Side-chain changes in a minibinder against a DUF6966 protein

The target was a DUF6966 domain-containing protein from Gammaproteobacteria.

Target sequence: MKNEIENLESIIEKLIALFEEFNLKKWEKAYKNMLLCLQEDPEYAKYQLRISFGGMGSFNDLILHRDGIALIEENDYLNELRDKLYAHLT

Starting minibinder: NRELREALEAVSRVYLKADEVMSNHFLGKYLAGDPDADANLRAGIARFLAEDVDNSEARGLDPEGQYALFARVYDATKAEAQRLMRLLRQ

The two are predicted to dock like this:
């Protein structure tokens, strides 16, 4: 459990840093709230994280862009973080 | 490859505008509980179809038809952007 929570925190912190870099304020706020919840109620935080992977407009649909053009290397990194996060939630 | 980059730029402009509409709805409705989420989605779809695509097909559609057209454009442009990103990676 300690290593699981620490791994989740590390991934979420890296995601928040990406959201900050790309000025994705609503995603930043949502994931900061989930990060704060993780210590107090880890099962509820994991449930909220799982929700973010489903449906149109979800975290799965996010593509990082600059000047309205989709990026490649930055989205490869985002996909790596998404895959790692999903693996810890399932 | 210049042709692939130009294609990615073109499809990105469409997808990213559509995803702005959908991600605002997802975050508002499912993570923030915004009571205006569905109304904002309808307005965002109508604006997108009027301003961001050639909307000859959209003429005369009711809100349900506009949503269906929007969802097709959203899915198609996401898939094309992802395909082009994979090709440019190699």
């Amino acid at each position: 459990m300690k290593n699981e929570i620490e791994n989740l925190e590390s991934i979420i912190e890296k995601l928040i840093a990406l959201f900050e870099e790309f000025n994705l304020k609503k995603w930043e706020k949502a994931y900061k709230n989930m990060l704060l919840c993780l210590q107090e109620d880890p099962e509820y935080a994991k449930y909220q994280l799982r929700i973010s992977f489903g449906g149109m407009g979800s975290f799965n649909d996010l593509i990082l862009h600059r000047d309205g053009i989709a990026l490649i290397e930055e989205n490869d990194y985002l996909n790596e973080l998404r895959d790692k996060l999903y693996a810890h939630l399932t | 490859n210049r042709e692939l980059r130009e294609a990615l730029e073109a499809v990105s402009r469409v997808y990213l505008k559509a995803d702005e509409v959908m991600s605002n709805h997802f975050l508002g409705k499912y993570l923030a509980g915004d009571p205006d989420a569905d109304a904002n989605l309808r307005a965002g779809i109508a604006r997108f179809l009027a301003e961001d695509v050639d909307n000859s097909e959209a003429r005369g559609l009711d809100p349900e038809g506009q949503y269906a057209l929007f969802a097709r454009v959203y899915d198609a442009t996401k898939a094309e952007a992802q395909r082009l990103m994979r090709l440019l990676r190699q």

Every structure and outcome here reflects how a prediction model saw the interface, and none was measured in a lab.

1. Consider R89Y. Relative to the starting design, predicted affinity was sharply lowered. The binder's Arg89, on helix 3, had formed a salt bridge with target Asp76. Tyrosine lacks that positive charge, a plausible cause, but the mutant could not be placed reliably enough to read its contacts. The start remained the working design.

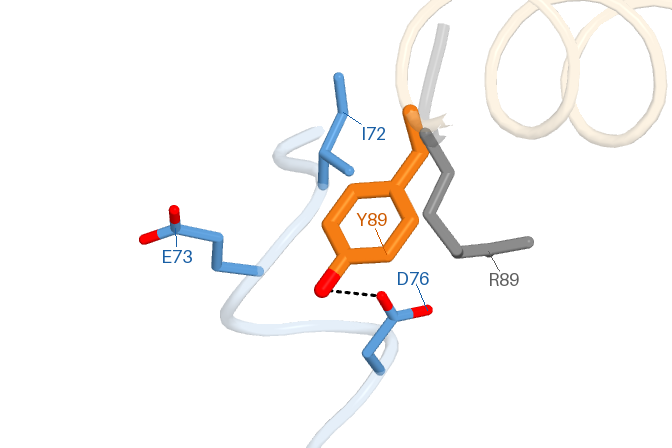
R89Y near target Ile72, Glu73 and Asp76, with the old side chain gray, the new one orange and target residues blue. In every panel, a dashed line is a polar contact in that particular model; some don't hold up in repeat predictions, and the text doesn't count them.

2. For L16K with Y74H, predicted binding was higher. On helix 1, Lys16 kept leucine's contact with target His65 but not Gly68. On helix 3, His74 still lay against target Met56 and Asp61, without tyrosine's hydrogen bonds to Asp61 and the Gly57 backbone. These contacts did not explain the gain or single out either change. Both entered the working design.

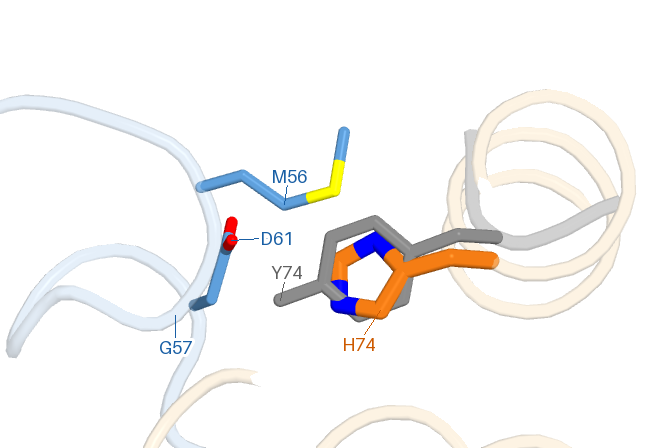
Y74H beside target Met56, Gly57 and Asp61.

3. The binding prediction for L8E with L27Y was a large loss. On helix 1, Glu8 traded leucine's contact with target Ile69 for packing and a backbone hydrogen bond at Ala70, while Tyr27 kept target Lys26 but lost Trp27. The binder's Ser12 also let go of target Ile69 and Ala70. Lost hydrophobic packing at either site could have been responsible.

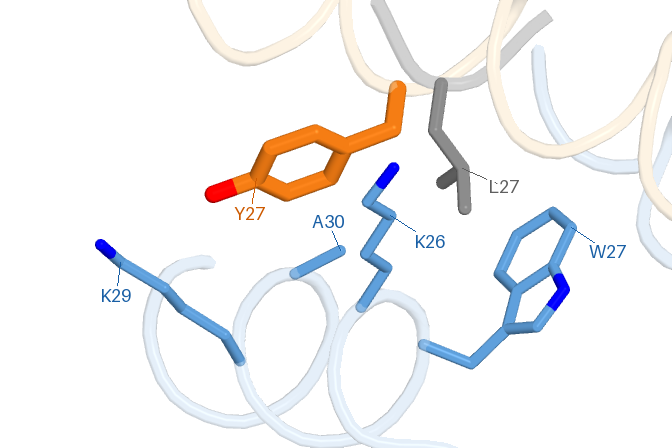
L27Y among target Lys26, Trp27, Lys29 and Ala30.

4. Consider E9D. Against the working design, modelled affinity was lowered. Asp9 touched target Ile69 as glutamate had, but the binder's Leu8 and Ser12 no longer did. With charge unchanged, the shorter side chain probably gave this target loop less support.

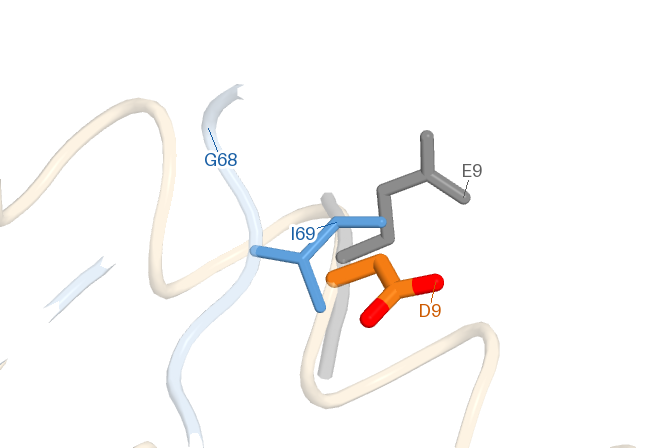
E9D next to target Gly68 and Ile69.

5. For S23L, expected binding was much lower. The binder's Ser23, on helix 1, had rested against target Trp27, and the mutant gave no trustworthy bound arrangement. A branched, nonpolar side chain may have fitted poorly there, though no new contacts were available to confirm it.

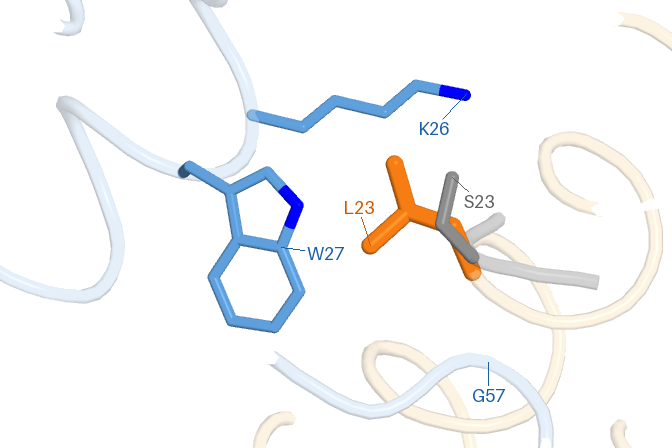
S23L near target Lys26, Trp27 and Gly57.

6. The computed result for R89V was a loss of binding. Valine preserved arginine's contact with target Ile72 but could not pair with Asp76. Together with the tyrosine mutant, this suggested that packing alone did not replace the salt bridge.

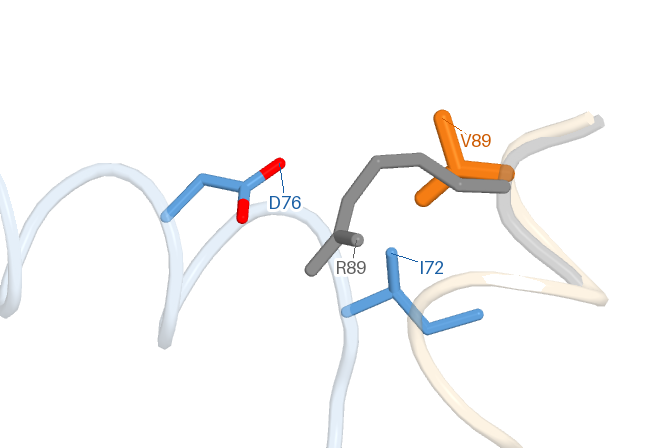
R89V beside target Ile72 and Asp76.

7. Consider L31F. Relative to the working design, predicted affinity was raised. Leu31, at the end of helix 1, had touched target Met34 and Ile51, and phenylalanine kept both while reaching Gln48 and Ser52. The broader ring seemingly covered this helical surface more fully. The change was carried forward.

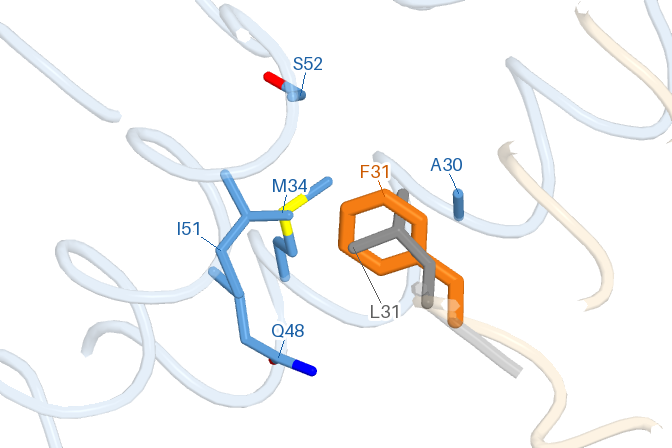
L31F among target Met34, Gln48, Ile51 and Ser52.

8. For K16L, modelled binding was steady. Restoring leucine recovered the contact with target Gly68 alongside His65, to no evident benefit. That pointed toward Y74H as the source of the gain in mutant 2, although the background now included Phe31. Lys16 stayed.

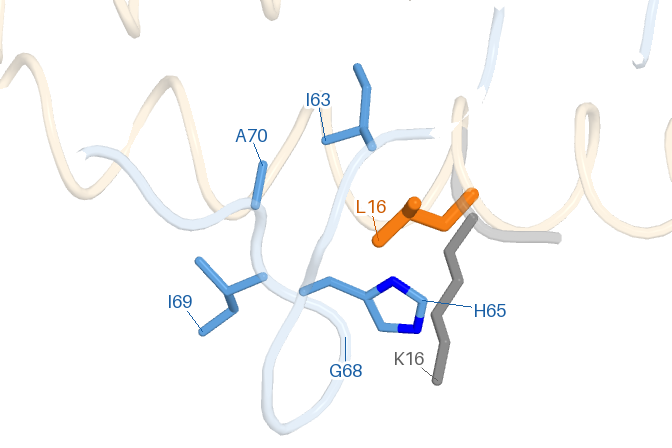
K16L near target Ile63, His65 and Gly68.

9. The binding prediction for M85F was a heavy loss. Met85, on helix 3, had lain against target Ala70, Ile72 and Asn75, and phenylalanine exchanged Ala70 for Asp76. The binder's Leu8 and Ser12 also lost their hold on the target's Ile69–Ala70 loop. The rigid ring may have disturbed a loop that flexible methionine accommodated.

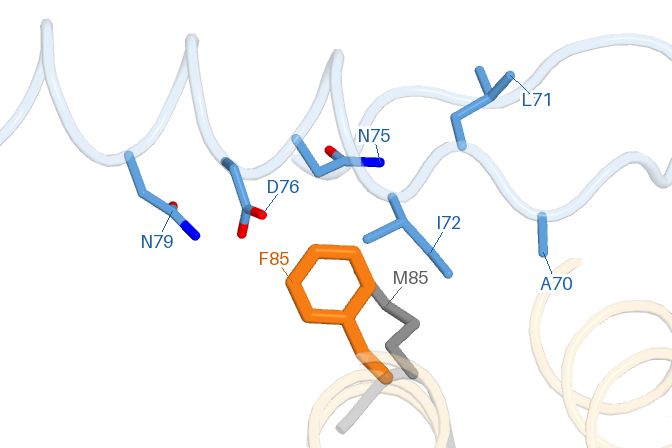
M85F among target Ala70, Ile72, Asn75 and Asp76.

10. Consider S12L with D19N. Computed affinity fell far below that of the working design. Ser12 had touched target Ile69 and hydrogen-bonded to the Ala70 backbone, whereas leucine only grazed Ile63, His65 and Leu71. Asn19 removed a negative charge near target Asp61 but kept little contact with it. Losing the serine hydroxyl was a plausible cause, though the two changes were not separated.

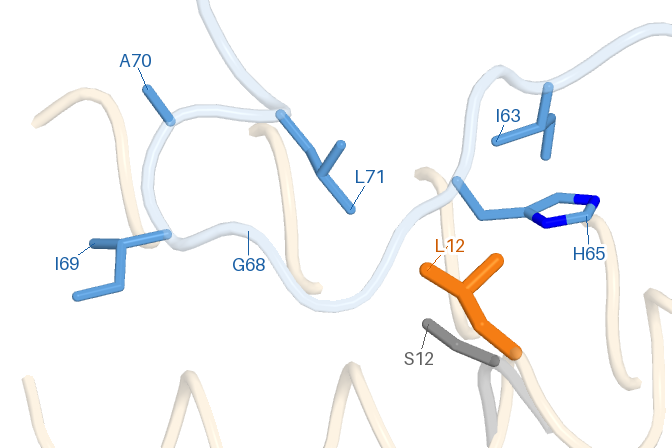
S12L near target Ile63, His65, Ile69, Ala70 and Leu71.

11. For R5M, predicted binding held steady. Both side chains, near the start of helix 1, merely brushed target Ile69, so the charge probably mattered little at this edge. Arg5 was retained.

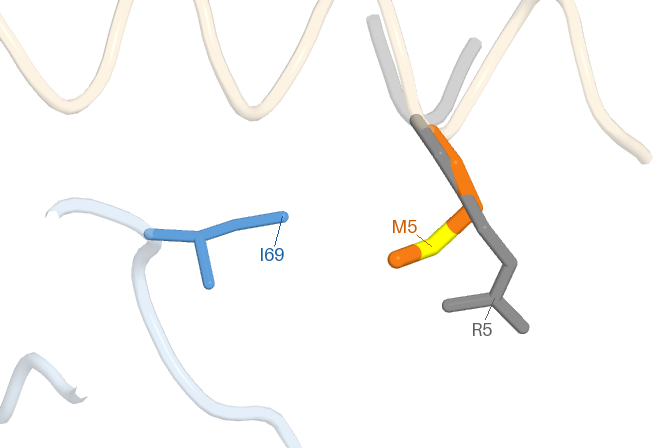
R5M near target Ile69.

12. The modelled result for S23E with K29R was essentially no change. Glu23 kept serine's contact with target Trp27 and added a hydrogen bond to it, while neither residue at binder position 29 engaged the target consistently. Set beside S23L, this suggested that position 23 could accept a longer side chain if it was polar and flexible. Neither change was kept.

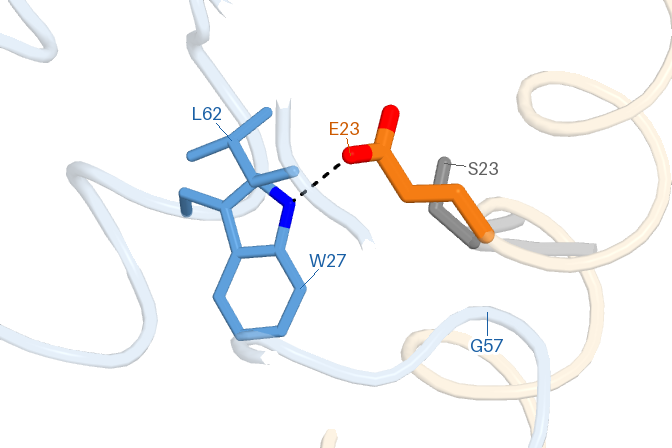
S23E beside target Trp27, Gly57 and Leu62.

13. Consider L8F with A71L. Relative to the working design, expected affinity was greatly lowered. Phe8 touched target Ala70 instead of Ile69, and Leu71, on helix 3, pressed against target Met56, which alanine had only skimmed. The binder's Ser12 again lost its packing and hydrogen bond. The resemblance to mutant 3 cast suspicion on replacing Leu8, but neither mutant isolated it.

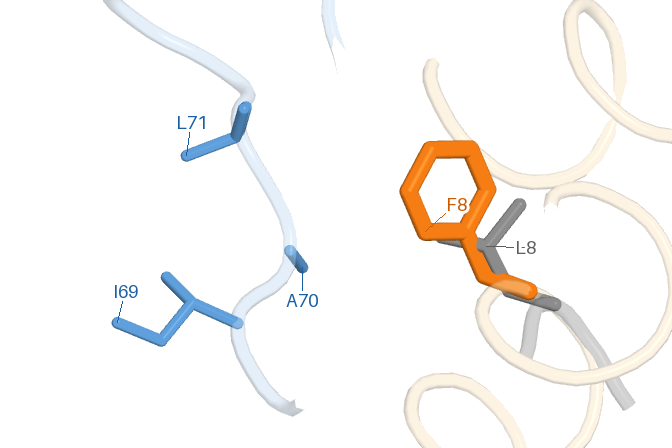
L8F next to target Ile69, Ala70 and Leu71.

14. For M22A, computed binding was higher. Alanine, on helix 1, still touched target Met56, and the binder's Ser23, Phe26 and Phe31 gained contacts with target Gly57, Gly54 and Ala30, respectively. Trimming the side chain apparently let the helix settle closer to the glycine-rich loop. Ala22 joined the working design.

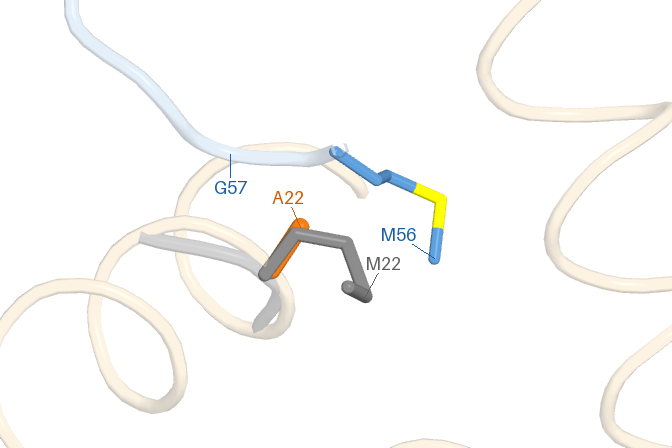
M22A beside target Met56 and Gly57.

15. The binding prediction for A22N was a large loss. Asparagine still reached target Met56, but the neighboring contacts gained with alanine vanished. Added bulk may have undone the close fit, and a polar amide against nonpolar methionine probably cost more still.

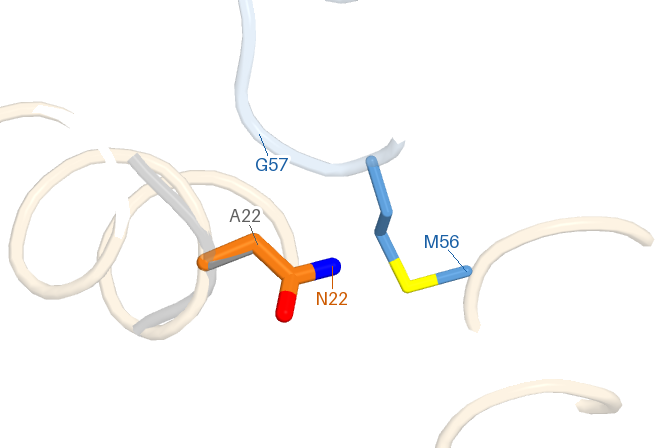
A22N beside target Met56 and Gly57.

16. Consider H74F. Predicted affinity was neither raised nor lowered appreciably. Phenylalanine met target Met56 and Asp61 just as histidine had. A ring smaller than tyrosine therefore seemed to matter more here than hydrogen bonding. His74 remained.

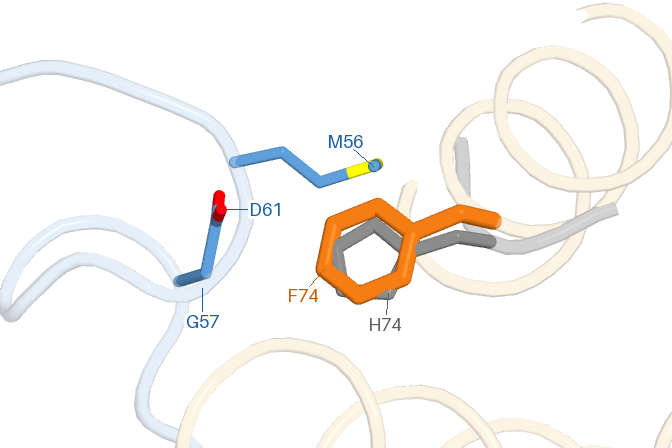
H74F near target Met56, Gly57 and Asp61.

17. For A50E, expected binding was steady. This helix 2 position made no lasting target contact with either side chain, which likely explained its tolerance of a new charge. The change was not adopted.

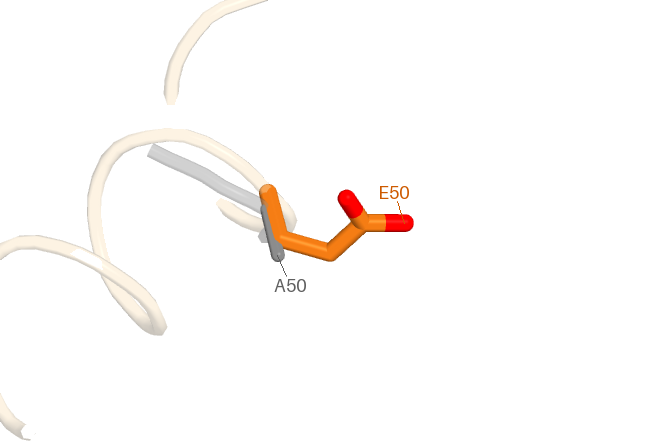
A50E, with no target residue close enough to draw.

18. The computed result for F31Y was no real change in binding. Tyrosine kept the ring's contacts and added hydrogen bonds to the target backbone at Gln48 and Ser52, while binder Phe26 lost target Gly54. The new bonds may only have repaid the cost of stripping water from the hydroxyl. Phe31 stayed.

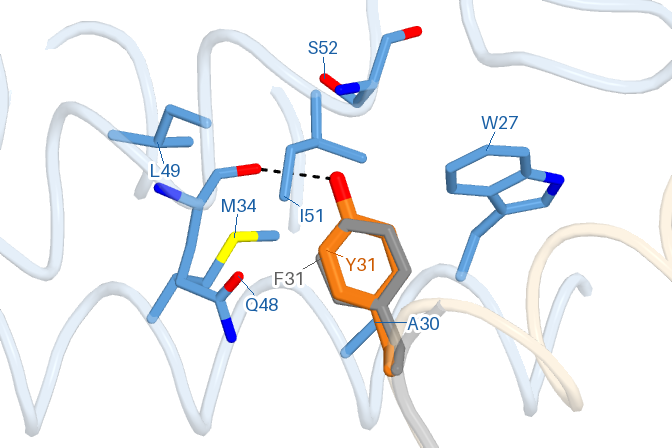
F31Y among target Ala30, Met34, Gln48, Ile51 and Ser52.

19. Consider Y15I. Relative to the working design, modelled affinity was lowered. Tyr15, on helix 1, had leaned on target Ile63 and hydrogen-bonded to the Asp61 backbone, whereas isoleucine made only faint contact with His65. It presumably lacked both the reach and the hydroxyl for this site.

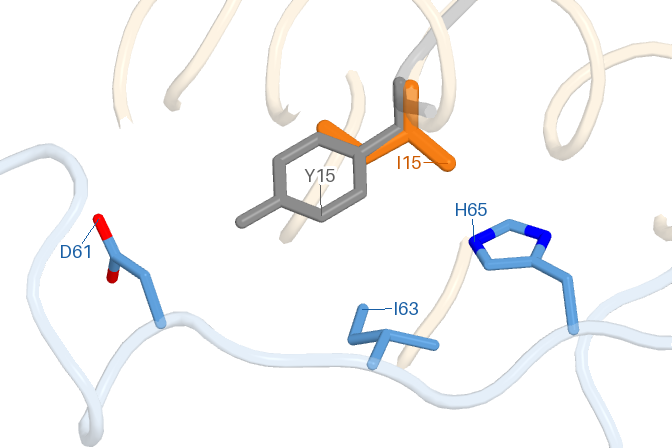
Y15I near target Asp61, Ile63 and His65.

The best design overall was mutant 14, which carried L16K, M22A, L31F and Y74H and was predicted to bind far better than the start.

Final sequence: NRELREALEAVSRVYKKADEVASNHFLGKYFAGDPDADANLRAGIARFLAEDVDNSEARGLDPEGQYALFARVHDATKAEAQRLMRLLRQ

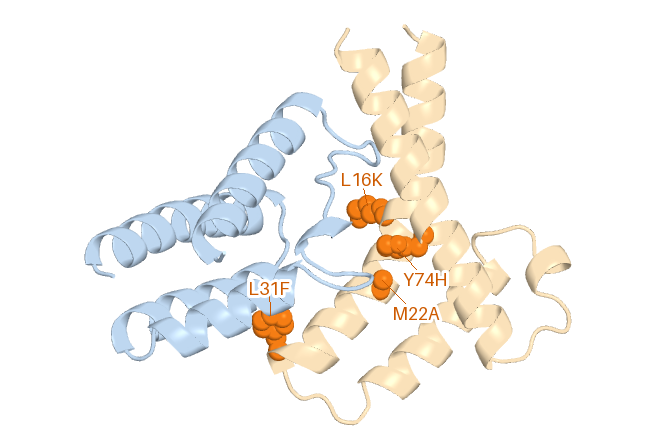
The final complex, with the target pale blue, the binder pale orange and side chains that differ from the start as orange spheres.

The predictions favored an interface carried by binder helices 1 and 3. At the target's Ile69–Ala70 loop, they preferred hydrophobic Leu8, full-length Glu9, small Ser12 and flexible Met85 on the binder. Every mutant seen to lose the Ser12 hydrogen bond fared far worse. Around target Met56 and Asp61, they favored tiny Ala22, the reach and hydroxyl of Tyr15, and histidine or phenylalanine at binder position 74. An aromatic ring at binder position 31 suited target Met34 and Ile51, and positively charged Arg89 suited target Asp76. The binder's Phe26, nestled against target Trp27 and Ile51, and its Lys78, paired with target Asp61, also sat in the interface but were never varied.

The predictions argued against methionine or asparagine at binder position 22, leucine at 23, phenylalanine at 85 and uncharged replacements at 89. Extra hydrogen bonds from positions 23 and 31, like changes at the periphery, brought no predicted gain, so close fit appeared to count for more than added polar contacts.